The binder covers a mixed surface of loops, short helical stretches and strands on a nuclear transport factor 2 family protein from Aliidiomarina. Polar and charged side chains lie there alongside a few hydrophobic ones.

The target sequence is: MRKVLGTLFFVIAISSHAYADTPDSAGAKAAVDHFLYGASINDAQIHGAFWADDLTYTSSRGTRFGRAELMSGMQGTTPIAEDQVTTWFSAEDVELKTYGETVIVNFTLISKNTDGDVIGRHYNSGVLVFRDNRWQAVNWNATAAAN

The starting binder is an antibody Fv: VH: QVQLQQSDAELVKPGASVKISCKASGYTSTSKEIHWAKQKPEQGLEWIGYIKLKTGGTKYNEKFKGKATLTADKSSSTAYMQLNSLTSEDSAVYFCKRSNFKHWGQGTTLTVSS VL: DIQMTQSPASLSVSVGETVTITCRASENINDYLAWYQQKQGKSPQLLVYAASSLADGVPSRFSGSGSGTQYSLKINSLQSEDFGSYYCQHYLFLPLTFGGGTRLEIK

Predicted complex (target, then binder):
């Protein structure tokens, strides 16, 4: 019984995907975390799966658009190998307010370099709905942290 | 305040090697990436690579593999860049910098001349 | 590798004028762009990161804009201390690459 650990790790990695599909606040949190991972590696497929078809997005630059316009800005992108990523996104101070199958999420988006230094902060506020067996964002606002 | 202090200018002959230092001070002294860049006169900047002071882990621009070797002394918070088999094309100002974009060393001028 | 094309290479202007410097990436860099100012004989100094965020202490006459593959640095009402060289740099993934630079000179 000297080489069992390697096989067990492979099974565990497969099962982590399921948490984002549960219709509760833990599932909503997992959907946000997966979205931020997708954003960090510049994966348009993961990024786009977070947005609902009826999304309204208000950017930190003061622009407003829907899913089609948002995703057109990601056309032609290729996922970045993890060892080539220079900026990692995470959520801090996450607050979830649950109203049935709707969640209002607020968090501080933290941008870190590979050194762990914070290089950007944005306040994010969004509305997630559980629809078509997944959490999807129907409203999103991002504002650069100031003051 | 974080400061990056580089070693003095070097005048060397073709075929030699040189080792340039970059000492970090005035902040957390461990576990930070030190990046290196080359700037030739009348030309732009080129990224050489980085070293993590905590682990010694490195990444290189493919263009500089075999030319540059990055090392670090964790206890003194000092990064080193060795340049080998020097030619006139290696004459440049070399900067170290932090990954946070803000903190650059003062530059080290290397002149390769016979 | 992502290639950064910066224009103009040089520009001769007077104090008080407004200047725009452009930077084009060979592929979408998703706002992972920094701008630097470099005075003769000095190290580069950060002006803008994330395409449009001003670094601490940078005067508000500087602004960054753009998206995708097209980015700009604008300097309103040039001051005498603004002359020097300007560089863009992407940091989407390794290797990091710089634009060729813009030399801003007094007319």

Binder residues carry H: for the heavy chain or L: for the light chain, and residues without a prefix belong to the target. Numbering runs sequentially along each chain. All structures and binding effects here come from calculation, not experiment. Each step is compared with its parent, the best design up to that point.

What happens with H:E33W? This CDR-H1 glutamate hydrogen-bonds to T114, lies against T114 and D115, and makes a backbone hydrogen bond to D115. Predicted binding is weaker with tryptophan, and the parent stays. The variant cannot be placed reliably on the target, so its contacts are unknown. A bulky ring may fit poorly against this polar loop, and it cannot accept hydrogen bonds as a carboxylate does.

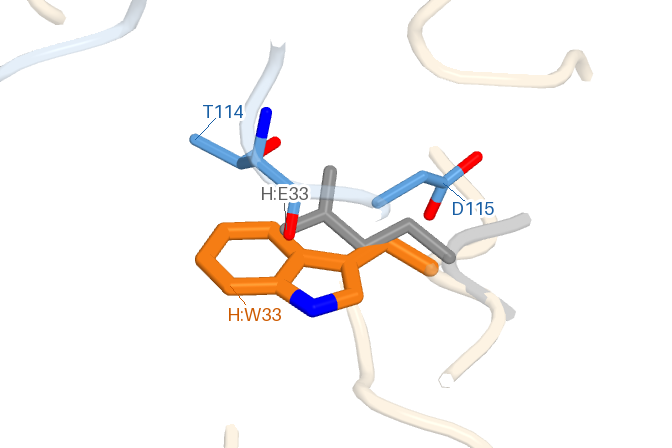
H:E33W beside T114 and D115, with the old side chain in gray, the new one in orange and target residues in blue. The close-ups each come from a single predicted structure, whose polar contacts are dashed; only those that persist from model to model count as bonds in the text.

How does L:L96F fare? The leucine, in CDR-L3, only grazes T86. The mutation is predicted to be harmful and is dropped. Again no trustworthy pose emerges. So faint a contact explains little, but this position usually lies where the heavy and light chains meet, and a larger ring might disturb their fit.

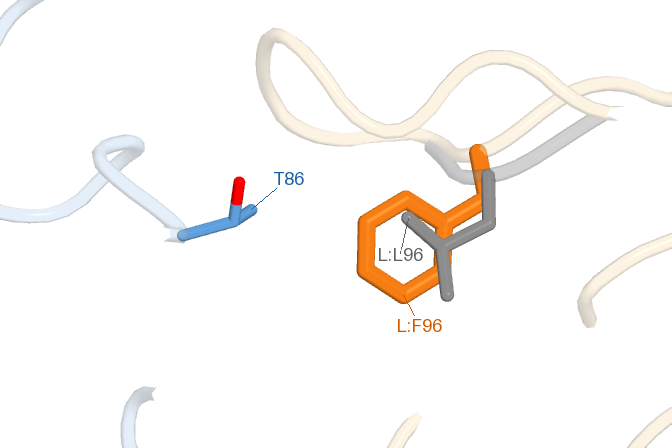
L:L96F near T86.

What about L:L94E, in the same loop? This leucine rests on T86, while its backbone hydrogen-bonds to the backbone of Q84. The variant scores below the parent and is set aside. Its placement is uncertain, but glutamate plausibly gives up nonpolar packing while bringing a negative charge near D83.

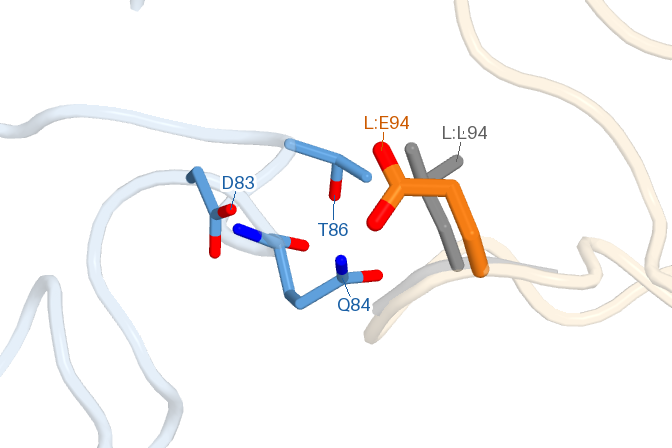
L:L94E, laid onto the parent's pose, with D83, Q84 and T86.

What does L:Y32R do? The CDR-L1 tyrosine packs against T87 and F89. Predicted binding is stronger, and this design becomes the parent. Arginine still leans on F89 and also hydrogen-bonds to the backbone of A39 and S40. Its long side chain seems to suit a site with an aromatic ring to lie against and backbone carbonyls beyond. Elsewhere, L:Y49 settles on G120 and L:S53 hydrogen-bonds to H122, while the backbone bond from L:L94 to Q84 is lost.

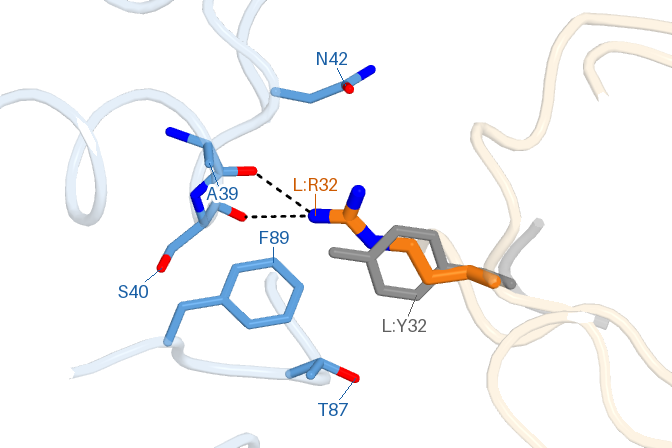
L:Y32R among A39, S40, N42, T87 and F89.

What comes of pairing L:N28G with L:Y49T? The CDR-L1 asparagine hydrogen-bonds to the backbone of G73 and packs on T77, and the framework tyrosine sits against G120. The pair scores about level with the parent and is not kept. Glycine merely brushes G73 and T77, threonine brushes I119, and L:D56 gains a hydrogen bond to N147. Either the lost contacts matter little or the new one offsets them.

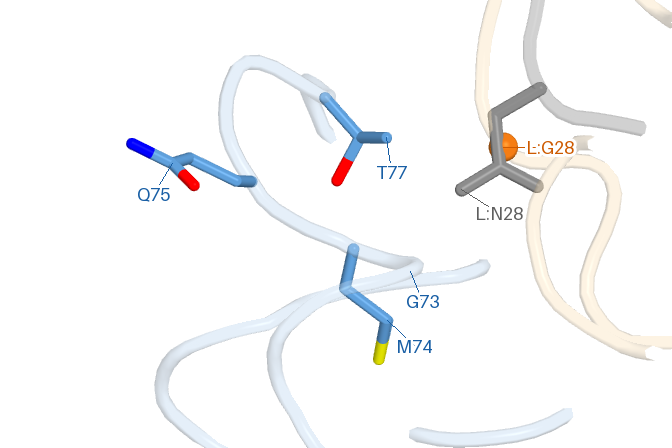
L:N28G with G73, M74, Q75 and T77.

How does the design respond to L:S52Q? This CDR-L2 serine makes only glancing contact with R61. The mutation is predicted to be harmless but no help, so serine stays. Glutamine reaches far enough to hydrogen-bond to S60 and pack on R61. The cost of pinning down a flexible polar side chain may cancel what those contacts offer.

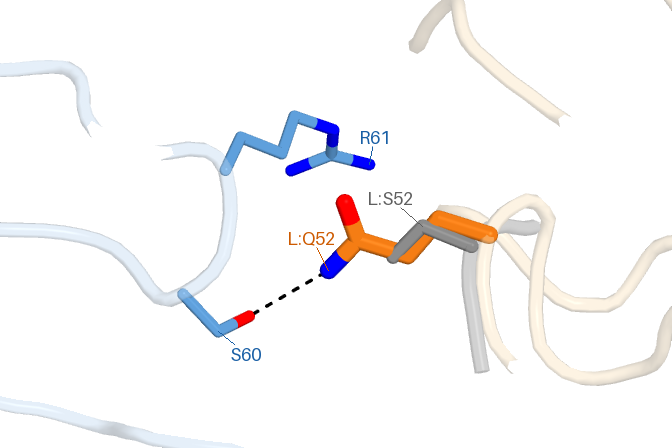
L:S52Q next to S60 and R61.

What is the effect of L:N30D? The asparagine, in CDR-L1, hydrogen-bonds to N42. Predicted binding weakens, and the parent is retained. Aspartate loses that bond and only skims H47, while nearby L:R32 loses its bond to the backbone of S40. Aspartate has nearly the same shape as asparagine but is charged and cannot donate a side-chain hydrogen bond, which suggests that this site prefers a neutral donor.

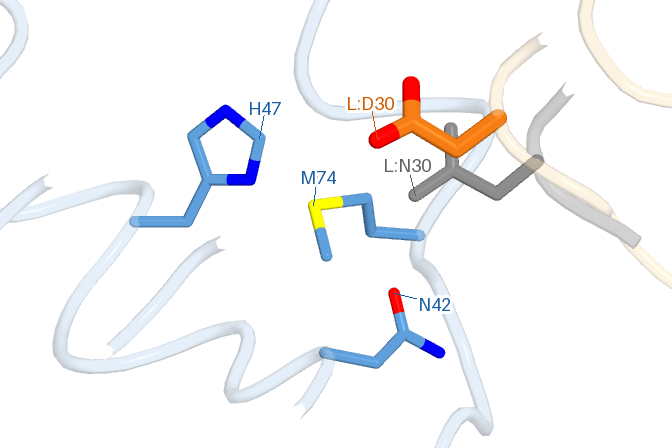
L:N30D with N42, H47 and M74.

What if H:K59Y and L:R32S are made together? In this parent, the CDR-H2 lysine has just faint contact with D83 and Q84, while the arginine bonds to the backbone of A39 and S40 and packs on F89. The combination is predicted to be harmful and is discarded.

Tyrosine packs on Q84 and hydrogen-bonds to it, and L:L94 also engages Q84 more closely. Serine, however, finds no lasting contact, and the bonds from L:N30 to N42 and from L:S53 to H122 disappear. Losing the arginine's reach is a likely cause, though the two mutations cannot be judged separately.

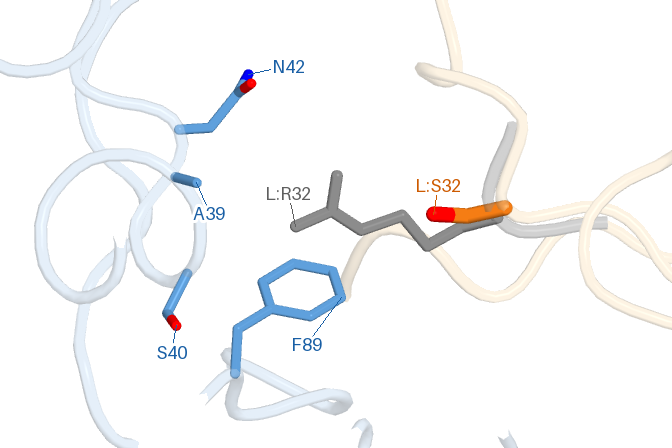
L:R32S with A39, S40, N42 and F89.

Where do L:R32Y and L:L94Y together lead? The arginine spans F89 and the backbone of A39 and S40, whereas the leucine now scarcely meets Q84 and T86. Predicted binding is essentially unchanged, and neither mutation is carried forward.

The restored L:Y32 packs on T87, and the contacts of L:Y49 with G120 and L:S53 with H122 go. L:Y94 packs on Q84 and T86 and hydrogen-bonds to T114, while H:K59 and L:L92 gain bonds to D83 and T86, respectively. Since undoing L:Y32R should carry a cost, the ring at L:94 may be making up for it.

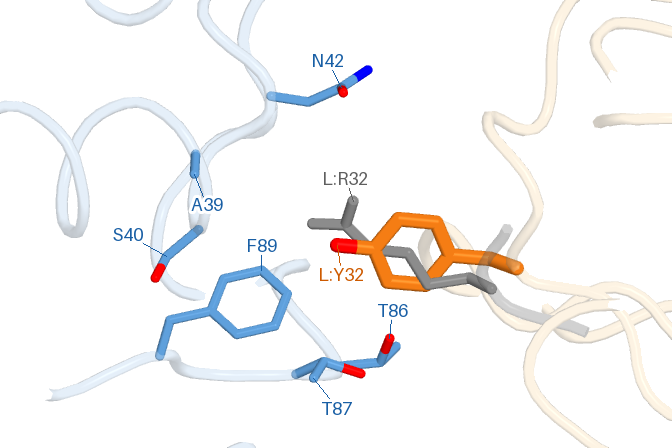
L:R32Y with A39, S40, N42, T86, T87 and F89.

What follows from L:D31G? This CDR-L1 aspartate forms a salt bridge with R61. The variant scores about the same as the parent, which stays. Glycine makes no stable contact with the target, so the bridge appears dispensable, perhaps because water competes well for these charges.

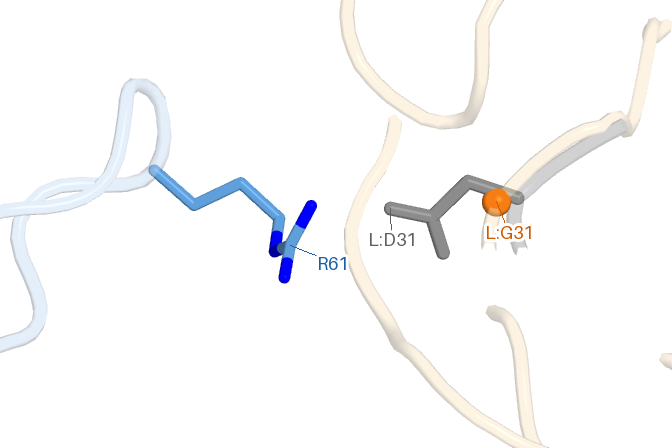
L:D31G beside R61.

How does L:Y91F turn out? The CDR-L3 tyrosine hydrogen-bonds to T86 through its own backbone. With phenylalanine, predicted binding is weaker, so tyrosine remains. The backbone bond survives, H:K32 gains a salt bridge with D117, and L:S53 loses its bond to H122. These shifts do not clearly explain the result. The missing hydroxyl may help support the binder's own loops.

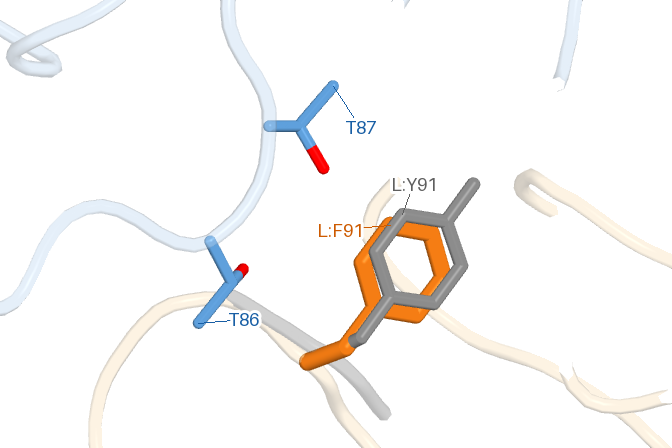
L:Y91F near T86 and T87.

What do L:S53F and L:L94W do in combination? The CDR-L2 serine hydrogen-bonds to H122, and the leucine lightly touches Q84 and T86. This design scores far above the parent and replaces it.

Phenylalanine packs on H122 and A144, and tryptophan lies against Q84 and T86. H:S99 gains a hydrogen bond to D117 and the L:L92 backbone bonds to T86, while L:Y49 leaves G120. Broad rings probably cover these patches better than the smaller side chains do, although neither mutation is tested alone and the credit cannot be divided.

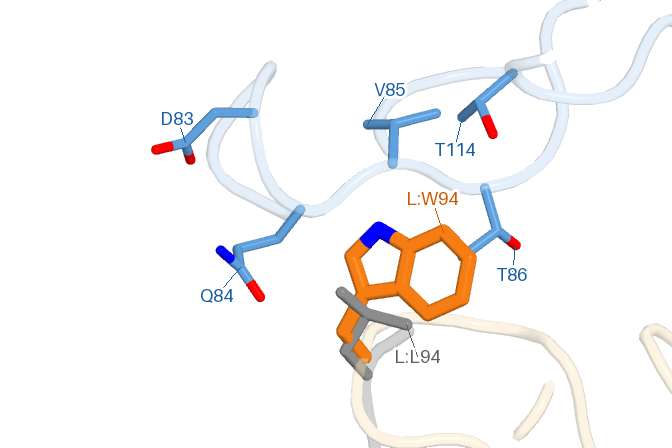
L:L94W with D83, Q84, V85, T86 and T114.

What happens when L:N30T is made? The asparagine still hydrogen-bonds to N42. The mutation is predicted to be helpful and is carried forward. Threonine keeps a hydrogen bond to N42 and adds packing against it, though the L:L92 backbone bond to T86 is lost. Like asparagine and unlike aspartate, threonine is a neutral donor, and its compact, branched shape may give a closer fit.

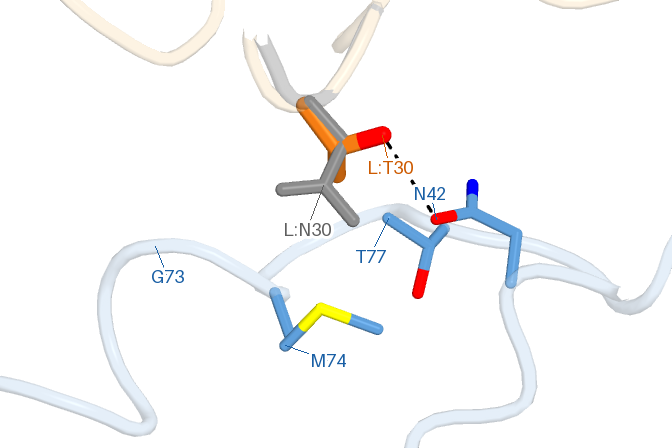
L:N30T with N42, G73, M74 and T77.

What does H:S31E bring? This CDR-H1 serine is barely in contact with D115. The mutation is predicted to be neutral and is not adopted. Glutamate stays just as marginal, while H:S99 gains a hydrogen bond to D115 and H:E33 stops packing on T114. The added charge probably sits too far out to matter.

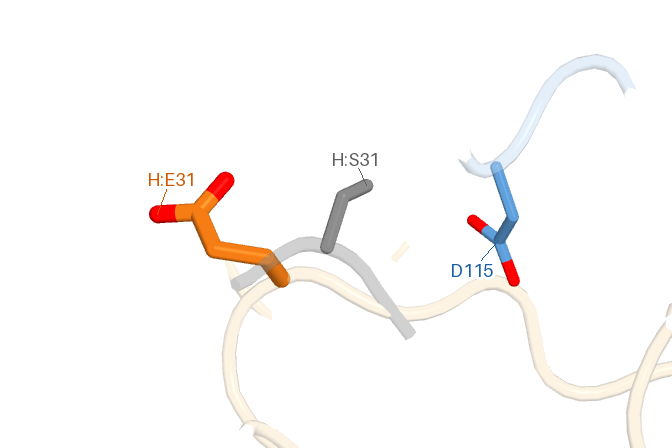
H:S31E near D115.

The best design overall comes from step 13 and carries L:N30T, L:Y32R, L:S53F and L:L94W. Its predicted binding is much stronger than that of the starting antibody, and its interface is modelled with confidence.

Its sequence is: VH: QVQLQQSDAELVKPGASVKISCKASGYTSTSKEIHWAKQKPEQGLEWIGYIKLKTGGTKYNEKFKGKATLTADKSSSTAYMQLNSLTSEDSAVYFCKRSNFKHWGQGTTLTVSS VL: DIQMTQSPASLSVSVGETVTITCRASENITDRLAWYQQKQGKSPQLLVYAASFLADGVPSRFSGSGSGTQYSLKINSLQSEDFGSYYCQHYLFWPLTFGGGTRLEIK

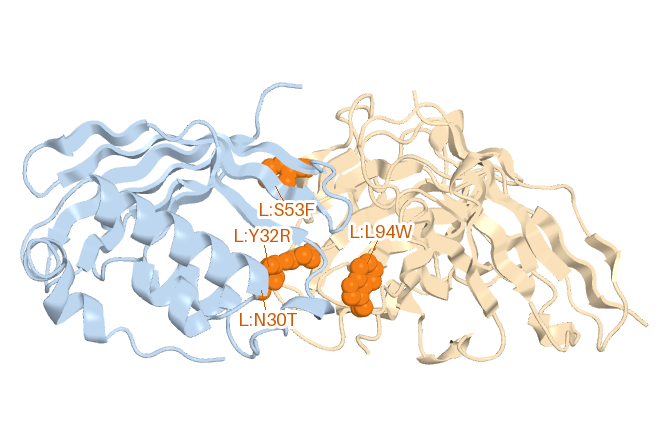
The final complex, with the target in pale blue, the binder in pale orange and the side chains that differ from the start as orange spheres.

On this target, the predictions favor a long hydrogen-bond donor, arginine, at L:32, where it can lie on F89 and reach the backbone of A39. They favor a small neutral donor, threonine, at L:30 against N42. They also favor aromatic rings, supported as a pair, at L:53 over H122 and A144 and at L:94 over Q84 and T86. H:E33 at the T114–D115 loop, L:Y91 and L:L96 are best left as they are. The modelled interface also includes H:R98 paired with D117, H:F101 on I119, and L:L92 and L:F93 on I80, none of which is varied here.

The predictions argue against negative charge at L:30 or L:94, bulky rings at H:33 or L:96, removing the hydroxyl at L:91 and, less certainly, shortening L:32 to serine. Adding or removing side-chain contacts with R61 makes little predicted difference.